User: I have a 63-residue minibinder and its target, allene oxide cyclase from an Actinomycetes bacterium.

Target: MRKTLLAVTAGLGLGLIGGSATLGSTELTKPGTIRLTTRGLAEQFVDRAGPGRGAGDMIVIRELLYNKAITRKAIGHAELVCTYTGEFSRQCNGTFSLPRGKIVVAGALVYRQFYVLAVVGGTGLYDNVRGSLTVTLLERSPRRDLVFFRLIV

Starting design: SQEELEALFQALIKELRTLLKQAEETEADDEGMSKKEKKKLMKKINKKIDKVIEQIQEVQAAM

Predicted complex (target, then binder):
Amino acid sequence: MRKTLLAVTAGLGLGLIGGSATLGSTELTKPGTIRLTTRGLAEQFVDRAGPGRGAGDMIVIRELLYNKAITRKAIGHAELVCTYTGEFSRQCNGTFSLPRGKIVVAGALVYRQFYVLAVVGGTGLYDNVRGSLTVTLLERSPRRDLVFFRLIV
Amino acid sequence: SQEELEALFQALIKELRTLLKQAEETEADDEGMSKKEKKKLMKKINKKIDKVIEQIQEVQAAM
């Protein structure tokens, strides 16, 4: 009962996968915009390049995500890692983890009051998403930002 | 002018911070409001927040 049993098992697995894919083939409507506020959870500067901020230094940022008002429990979190490319510039990568999936962002920034990153992909609801992220500083201490995604498919 | 845009941007950020604080205080109120009153007030505050955010975005696009 060697190859025949394996073929039957594989057939059942393929049937379930095929059935699920067929039932869910209609793309769900994705939100065109997402507006969040954030609360800084941790910000860690990693000094790799000597005194002050310079190329090779890193910053690791963790934030809690909320619906526009911070009036309920956090709905998600974000992690960003930035590597400085000069005194006033850095390259960032980040992931926003939300209840229906993840949004991945990347880009360079130099403006401190607000900045824009590219949306380079996602998971779950946000699979194959593109667009932009605008982050606007609301307060420095405690760290609070306004986050705005403009998404396209 | 850019100076006028920067001044407006900062004023809008300050207004947004005030509205967010009001929302937090309203949600945290255990003493004076029924659940129905909270929901109605939060809806009004969130509507104001939406308008201020739209204005911030318009200013950012012009900067």
């Amino acid at each position: 009962m060697r190859k025949t049993l394996l073929a039957v098992t594989a057939g059942l697995g393929l049937g379930l996968i095929g059935g699920s894919a067929t039932l869910g083939s209609t793309e769900l409507t994705k939100p065109g915009t997402i507006r969040l506020t954030t609360r800084g959870l941790a910000e860690q500067f990693v000094d790799r390049a000597g005194p002050g901020r310079g190329a090779g230094d890193m910053i690791v940022i963790r934030e809690l995500l909320y619906n526009k008002a911070i009036t309920r429990k956090a709905i998600g979190h974000a992690e960003l890692v930035c590597t400085y490319t000069g005194e006033f510039s850095r390259q960032c990568n980040g992931t926003f983890s939300l209840p229906r999936g993840k949004i991945v962002v990347a880009g360079a920034l130099v403006y401190r009051q607000f900045y824009v990153l590219a949306v380079v992909g996602g998971t779950g609801l946000y699979d194959n998403v593109r667009g932009s992220l605008t982050v606007t500083l609301l307060e420095r201490s405690p760290r609070r930002d306004l986050v705005f995604f403009r998404l396209i498919v | 002018s850019q100076e006028e845009l920067e001044a407006l941007f900062q004023a809008l950020i300050k207004e947004l911070r005030t509205l967010l604080k009001q929302a937090e205080e309203t949600e945290a109120d255990d003493e004076g409001m029924s659940k129905k009153e909270k929901k109605k007030l939060m809806k009004k505050i969130n509507k104001k927040i939406d308008k201020v955010i739209e204005q911030i975005q318009e200013v950012q696009a012009a900067m």

How does the design sit?

Expert: Two helices lie across the target's strands and neighboring loops. On the first, Phe9 touches target Gln113 and Thr136, while Ile13, Leu16 and Arg17 gather around target Leu138, and Glu24 pairs with target Arg144. On the second, Asp50 pairs with target Lys68, and Ile53, Gln57 and Gln60 rest on target Leu146, Phe148 and Phe114, respectively. All structures and binding outcomes here are computed, not measured.

User: What does Leu16Tyr/Glu27Arg/Asp50Gln do to the binder?

Expert: It is expected to hurt badly, and the variant cannot be placed reliably. Gln50 lacks the charge that paired with target Lys68, and Arg27 could repel target Arg72, but neither effect is separable from that of Tyr16.

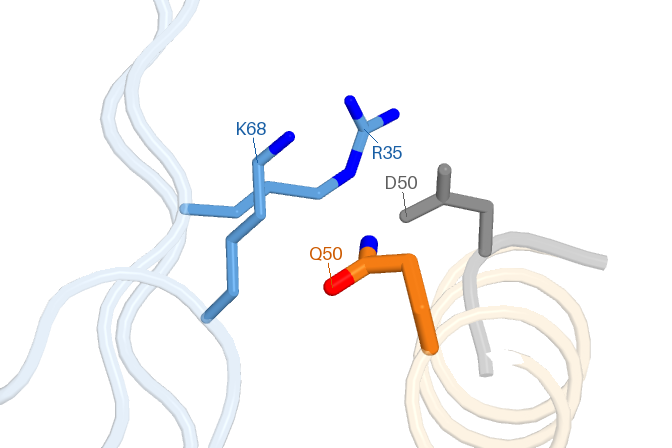
Asp50Gln is shown with the old side chain in gray, the new in orange, and target Arg35 and Lys68 in blue. The close-ups each come from a single predicted structure, whose polar contacts are dashed; the text counts only contacts that most of the models share.

User: And Ile13Leu/Leu20Arg?

Expert: This pair is predicted to be very damaging. Binder residue 13 shifts from target Leu138 to Gln113. Residue 20 leaves target Thr37 for Leu138 and brings a positive charge near target Arg144, a plausible source of repulsion.

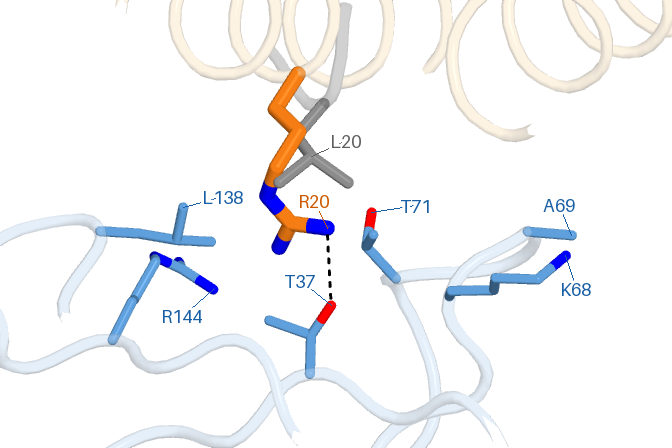
Leu20Arg appears with target Thr37, Leu138 and Arg144.

User: What about Glu27Tyr/Ile53Tyr?

Expert: Severe damage is predicted, with no dependable binding arrangement. Ile53 fits among target Arg35, Lys68 and Leu146, where a tyrosine ring may be too bulky, though Tyr27 could also be responsible.

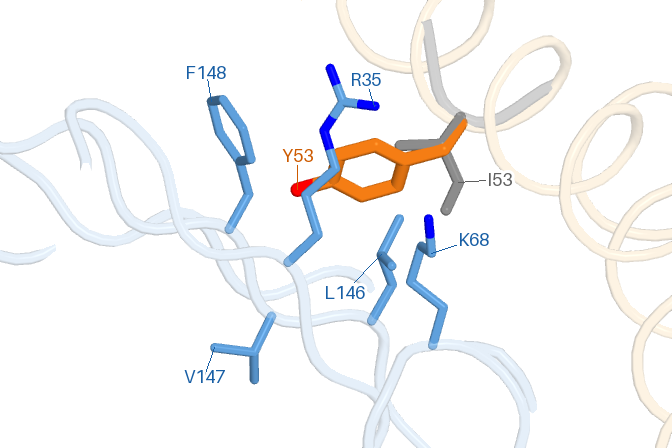
Ile53Tyr is overlaid on the earlier pose beside target Arg35, Lys68 and Leu146.

User: How does Phe9Ser/Met63Tyr fare?

Expert: It is expected to hurt greatly, leaving the binder's position uncertain. Small, polar serine probably cannot replace the ring against target Gln113 and Thr136, and the terminal tyrosine may fit target Phe114 less well than methionine.

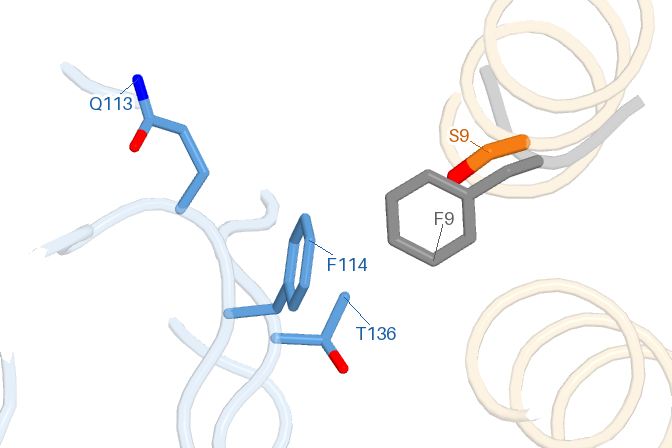
Phe9Ser is drawn with target Gln113, Phe114 and Thr136.

User: And Arg17His/Leu20Phe?

Expert: The variant is predicted to be damaging. His17 hydrogen-bonds to target Glu139 but gives up arginine's bond to the target Leu138 backbone. Phe20 keeps target Thr37 and adds Ala69, Ile70 and Leu138, yet binder Asp50 loses its salt bridge to target Lys68. The extra packing apparently does not compensate.

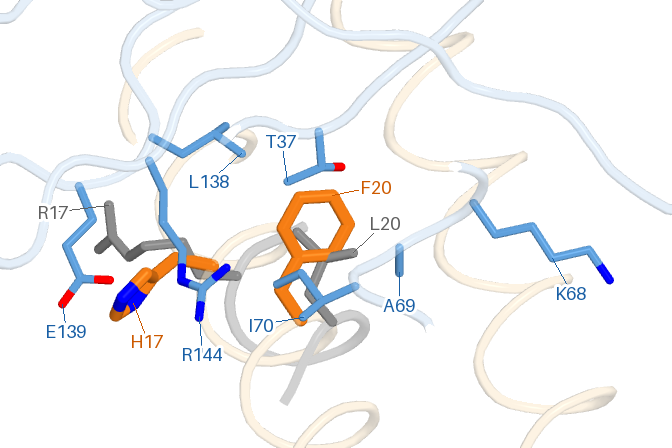
Leu20Phe and Arg17His appear with target Thr37, Ile70, Leu138 and Glu139.

User: What happens with Gln10Asn/Gln60Tyr?

Expert: These substitutions are expected to hurt considerably, and no trustworthy pose emerges. Gln10 only grazes target Gln113, whereas Gln60 lies against target Phe114 and hydrogen-bonds to Thr136, so replacing Gln60 seems the likelier cause.

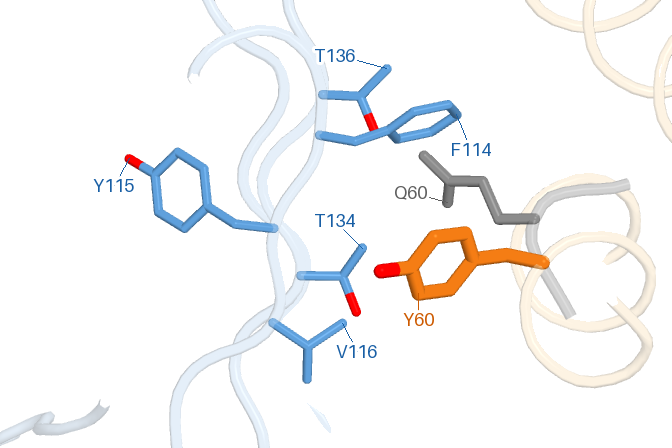
Gln60Tyr is shown near target Phe114, Thr134 and Thr136.

User: How about Ile13Met/Ala23Thr/Gln57Ala?

Expert: The prediction is heavy damage, with the docking unresolved. Alanine probably cannot reach target Phe148 as Gln57 does, but Met13 near target Leu138 and Thr23 near target Ala69 may share the blame.

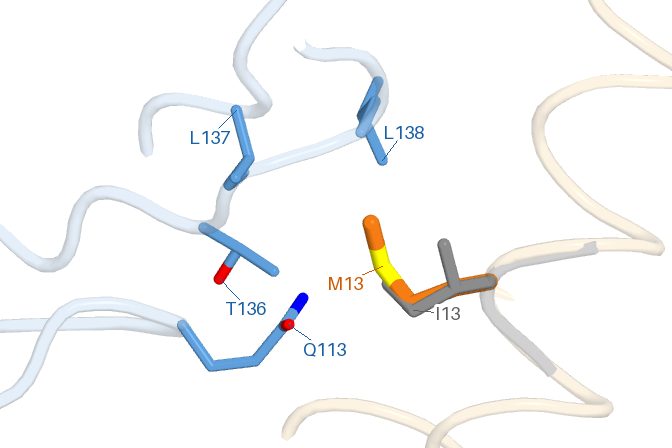
Ile13Met is superimposed on the earlier pose with target Gln113, Thr136 and Leu138.

User: And Leu20Gly/Ile53Glu?

Expert: That is expected to hurt. Glu53 forms a salt bridge with target Arg35 but stops touching Lys68. Gly20 loses target Thr37, and binder Arg17 no longer rests on target Leu138. Glycine may also loosen the first helix.

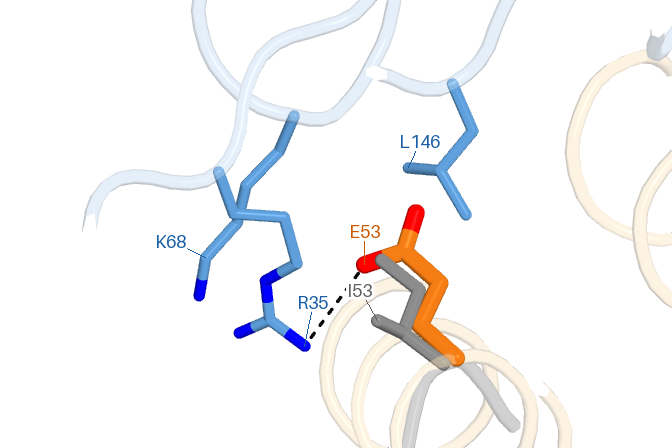
Ile53Glu appears among target Arg35, Lys68 and Leu146.

User: What about Leu16Phe/Asn46Glu/Ile49Met?

Expert: This is expected to help, and it replaces the starting design as the current lead. Leu16 reached only target Leu138, while Phe16 spans target Thr37, Leu138 and Leu146, a largely nonpolar patch suited to a ring. On the second helix, glancing contacts become packing: Glu46 against target Ala69, and Met49 against target Lys68 and Ala69. Any of the three could contribute.

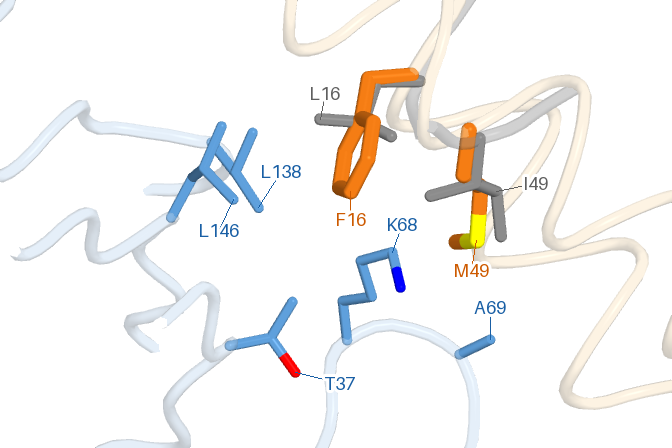
Leu16Phe and Ile49Met are drawn with target Thr37, Lys68, Ala69, Leu138 and Leu146.

User: What does Gly32Ser/Glu46Asp do to that lead?

Expert: It is predicted to be advantageous, so both substitutions carry forward. Asp46 keeps target Ala69 and adds a salt bridge to Lys68, suggesting that the shorter acid places its charge better. Loop residue 32 has no lasting target contact before or after, although an indirect effect is possible.

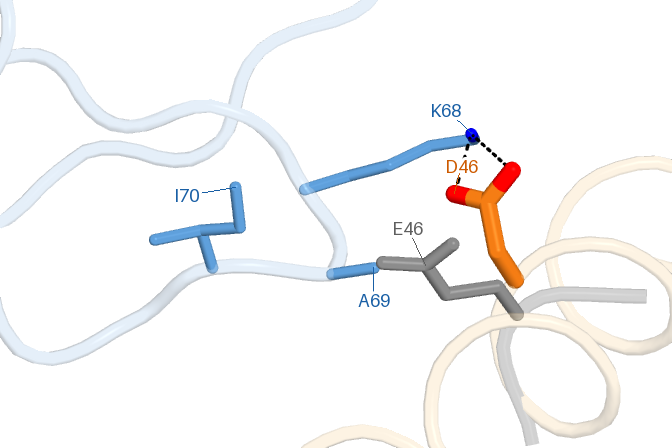
Glu46Asp is shown beside target Lys68, Ala69 and Ile70.

User: And Gln57Glu/Gln60Asn?

Expert: Together they are expected to hurt. Glu57 stays on target Phe148 and gains salt bridges to Arg35 and Arg150. The shorter Asn60 keeps target Phe114 but loses the hydrogen bond to Thr136. That loss may matter, or the new charge pairs may not repay the cost of shedding water.

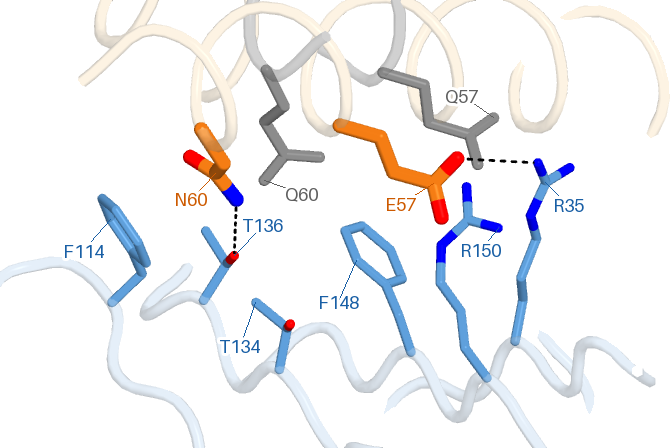
Gln60Asn and Gln57Glu appear with target Arg35, Phe114, Thr136, Phe148 and Arg150.

User: How does Ile13Met/Met49Tyr compare?

Expert: It is predicted to be highly damaging. Met13 trades target Leu138 for Thr136. Tyr49 retains its packing and hydrogen-bonds to the target Lys68 backbone, but binder Glu24 loses target Arg39 and Thr71, and binder Glu27 loses target Ile70. The first helix may be displaced.

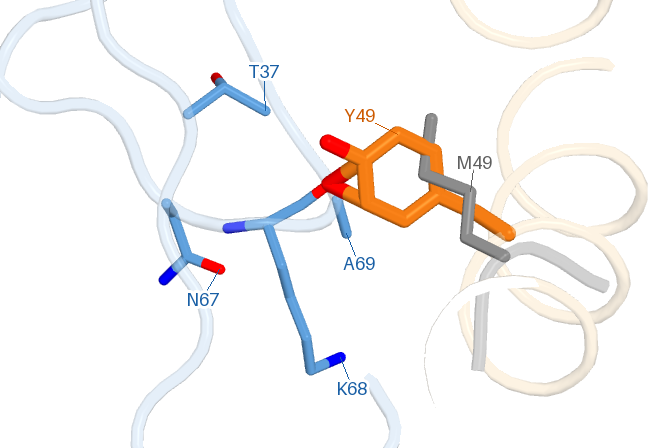
Met49Tyr is drawn near target Asn67, Lys68 and Ala69.

User: What about Glu25Lys/Asp46Met?

Expert: Damage is predicted. Met46 only brushes target Lys68, giving up the salt bridge and the contact with target Ala69. Binder residue 25 stays off the interface, so the lost acid at 46 is the more direct explanation.

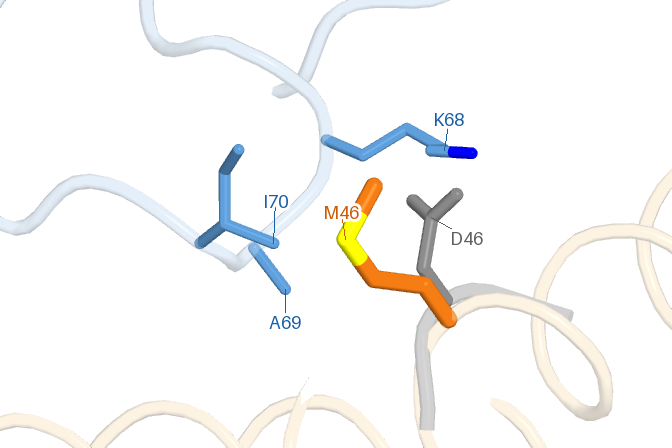
Asp46Met appears beside target Lys68, Ala69 and Ile70.

User: And Met49Ile/Ile53Met/Gln57Glu?

Expert: This combination is expected to hurt. Met53 adds target Phe148, and Glu57 again pairs with target Arg35 and Arg150. However, Ile49 loses target Lys68, and binder Glu27 loses its hold on target Ile70 and Thr71. Weaker contact with that loop may outweigh the gains.

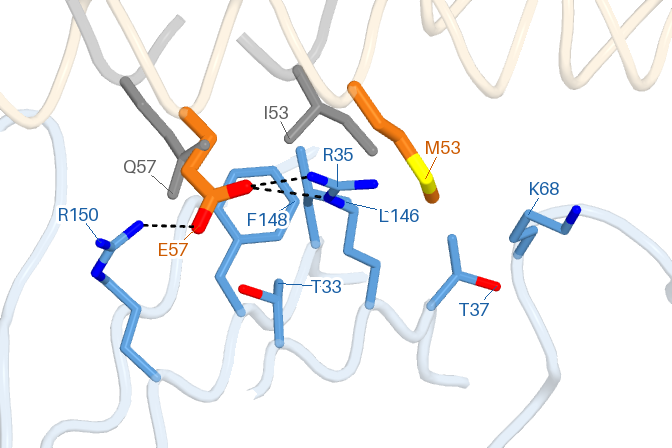
Ile53Met and Gln57Glu are shown with target Arg35, Leu146, Phe148 and Arg150.

User: What comes of Met42Thr/Ile56Tyr?

Expert: It is predicted to be severely damaging. Residue 42 moves from target Ala69 to Ile70. Where Ile56 skimmed target Leu146, tyrosine presses on it and hydrogen-bonds to target Thr136. Binder Ile13 meanwhile loses target Leu138, and binder Glu24 loses target Arg39, so the ring may be nudging the first helix aside.

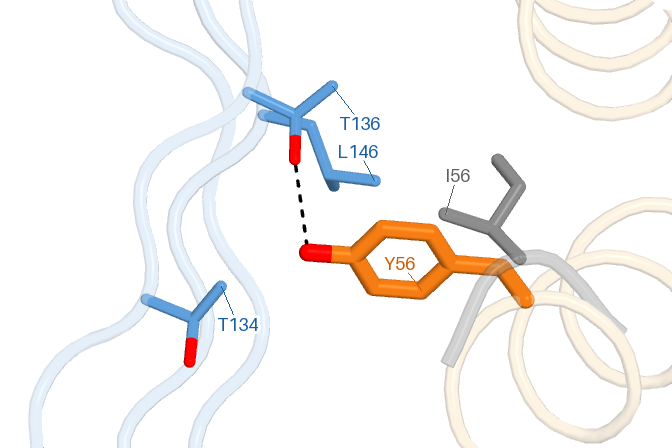
Ile56Tyr is drawn with target Thr134, Thr136 and Leu146.

User: How about Phe16Leu/Met49Ile?

Expert: Restoring these starting residues is expected to hurt. Leu16 keeps target Leu138 but loses Thr37 and Leu146, and Ile49 hardly reaches target Lys68. This supports Phe16 and Met49 as a pair without separating their contributions.

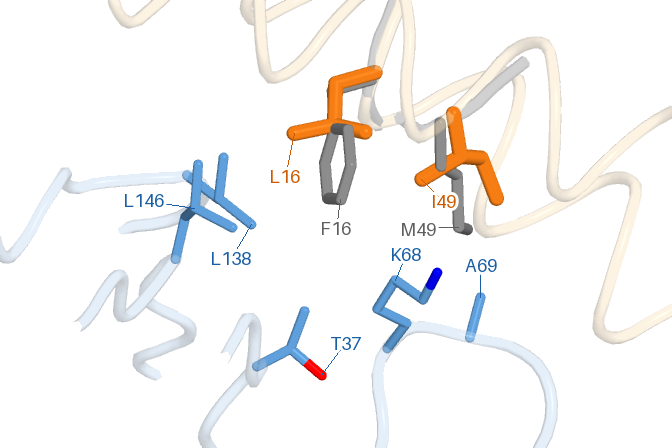
Phe16Leu and Met49Ile appear with target Thr37, Lys68, Ala69, Leu138 and Leu146.

User: And Phe9Leu/Met63Ile?

Expert: The variant is predicted to be advantageous and becomes the current lead. Residue 9 moves from target Gln113 and Thr136 onto Phe114, and Ile63 settles against that same ring, which Met63 only grazed in the previous lead. Binder Ile13 picks up target Gln113 and Thr136. The two aliphatic side chains may let this end seat more closely.

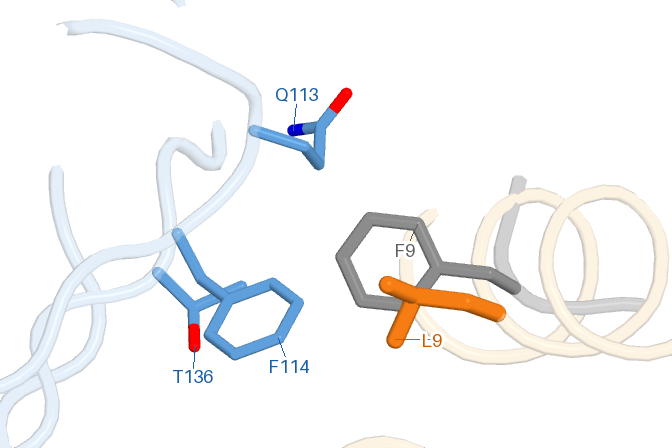
Phe9Leu is shown beside target Gln113, Phe114 and Thr136.

User: Which design comes out best overall?

Expert: That one, which is predicted to bind far better than the start, with a confidently modelled interface. It carries Phe9Leu/Leu16Phe/Gly32Ser/Asn46Asp/Ile49Met/Met63Ile.

Final design: SQEELEALLQALIKEFRTLLKQAEETEADDESMSKKEKKKLMKKIDKKMDKVIEQIQEVQAAI

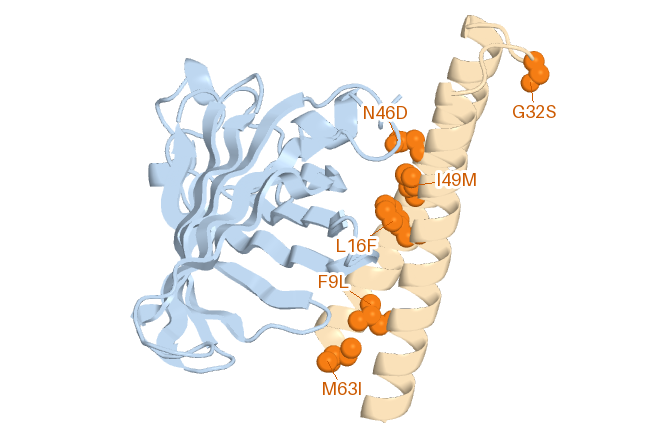
The final complex shows the target in pale blue and the binder in pale orange, with substituted side chains as orange spheres.

User: So what does this target want from a binder?

Expert: The predictions favor a fitted nonpolar center: phenylalanine at binder position 16 across target Thr37, Leu138 and Leu146, isoleucines at 13 and 53, and flexible methionine at 49 against target Lys68 and Ala69. Around target Phe114, they favor branched aliphatic residues at 9 and 63, plus glutamine at 60 to reach target Thr136.

They also favor acids facing the basic rim. Binder Asp46, Asp50 and Glu54 engage target Lys68 and Arg35 between them, Glu24 pairs with target Arg39 and Arg144, and Glu27 hydrogen-bonds to the target loop at Thr71 and Arg72. An extra salt bridge is no guarantee, since both Glu57 variants and the Glu53 variant fall behind.

Because the substitutions come in groups, individual warnings are inferences. Still, the predictions argue against tyrosine at 49, 53, 56 or 60, positive charge near the target's arginines, and very small residues at 9, 20 or 57. Above all, they disfavor gaining a local contact at the expense of the first helix's hold on target Leu138 and the loop around Thr71.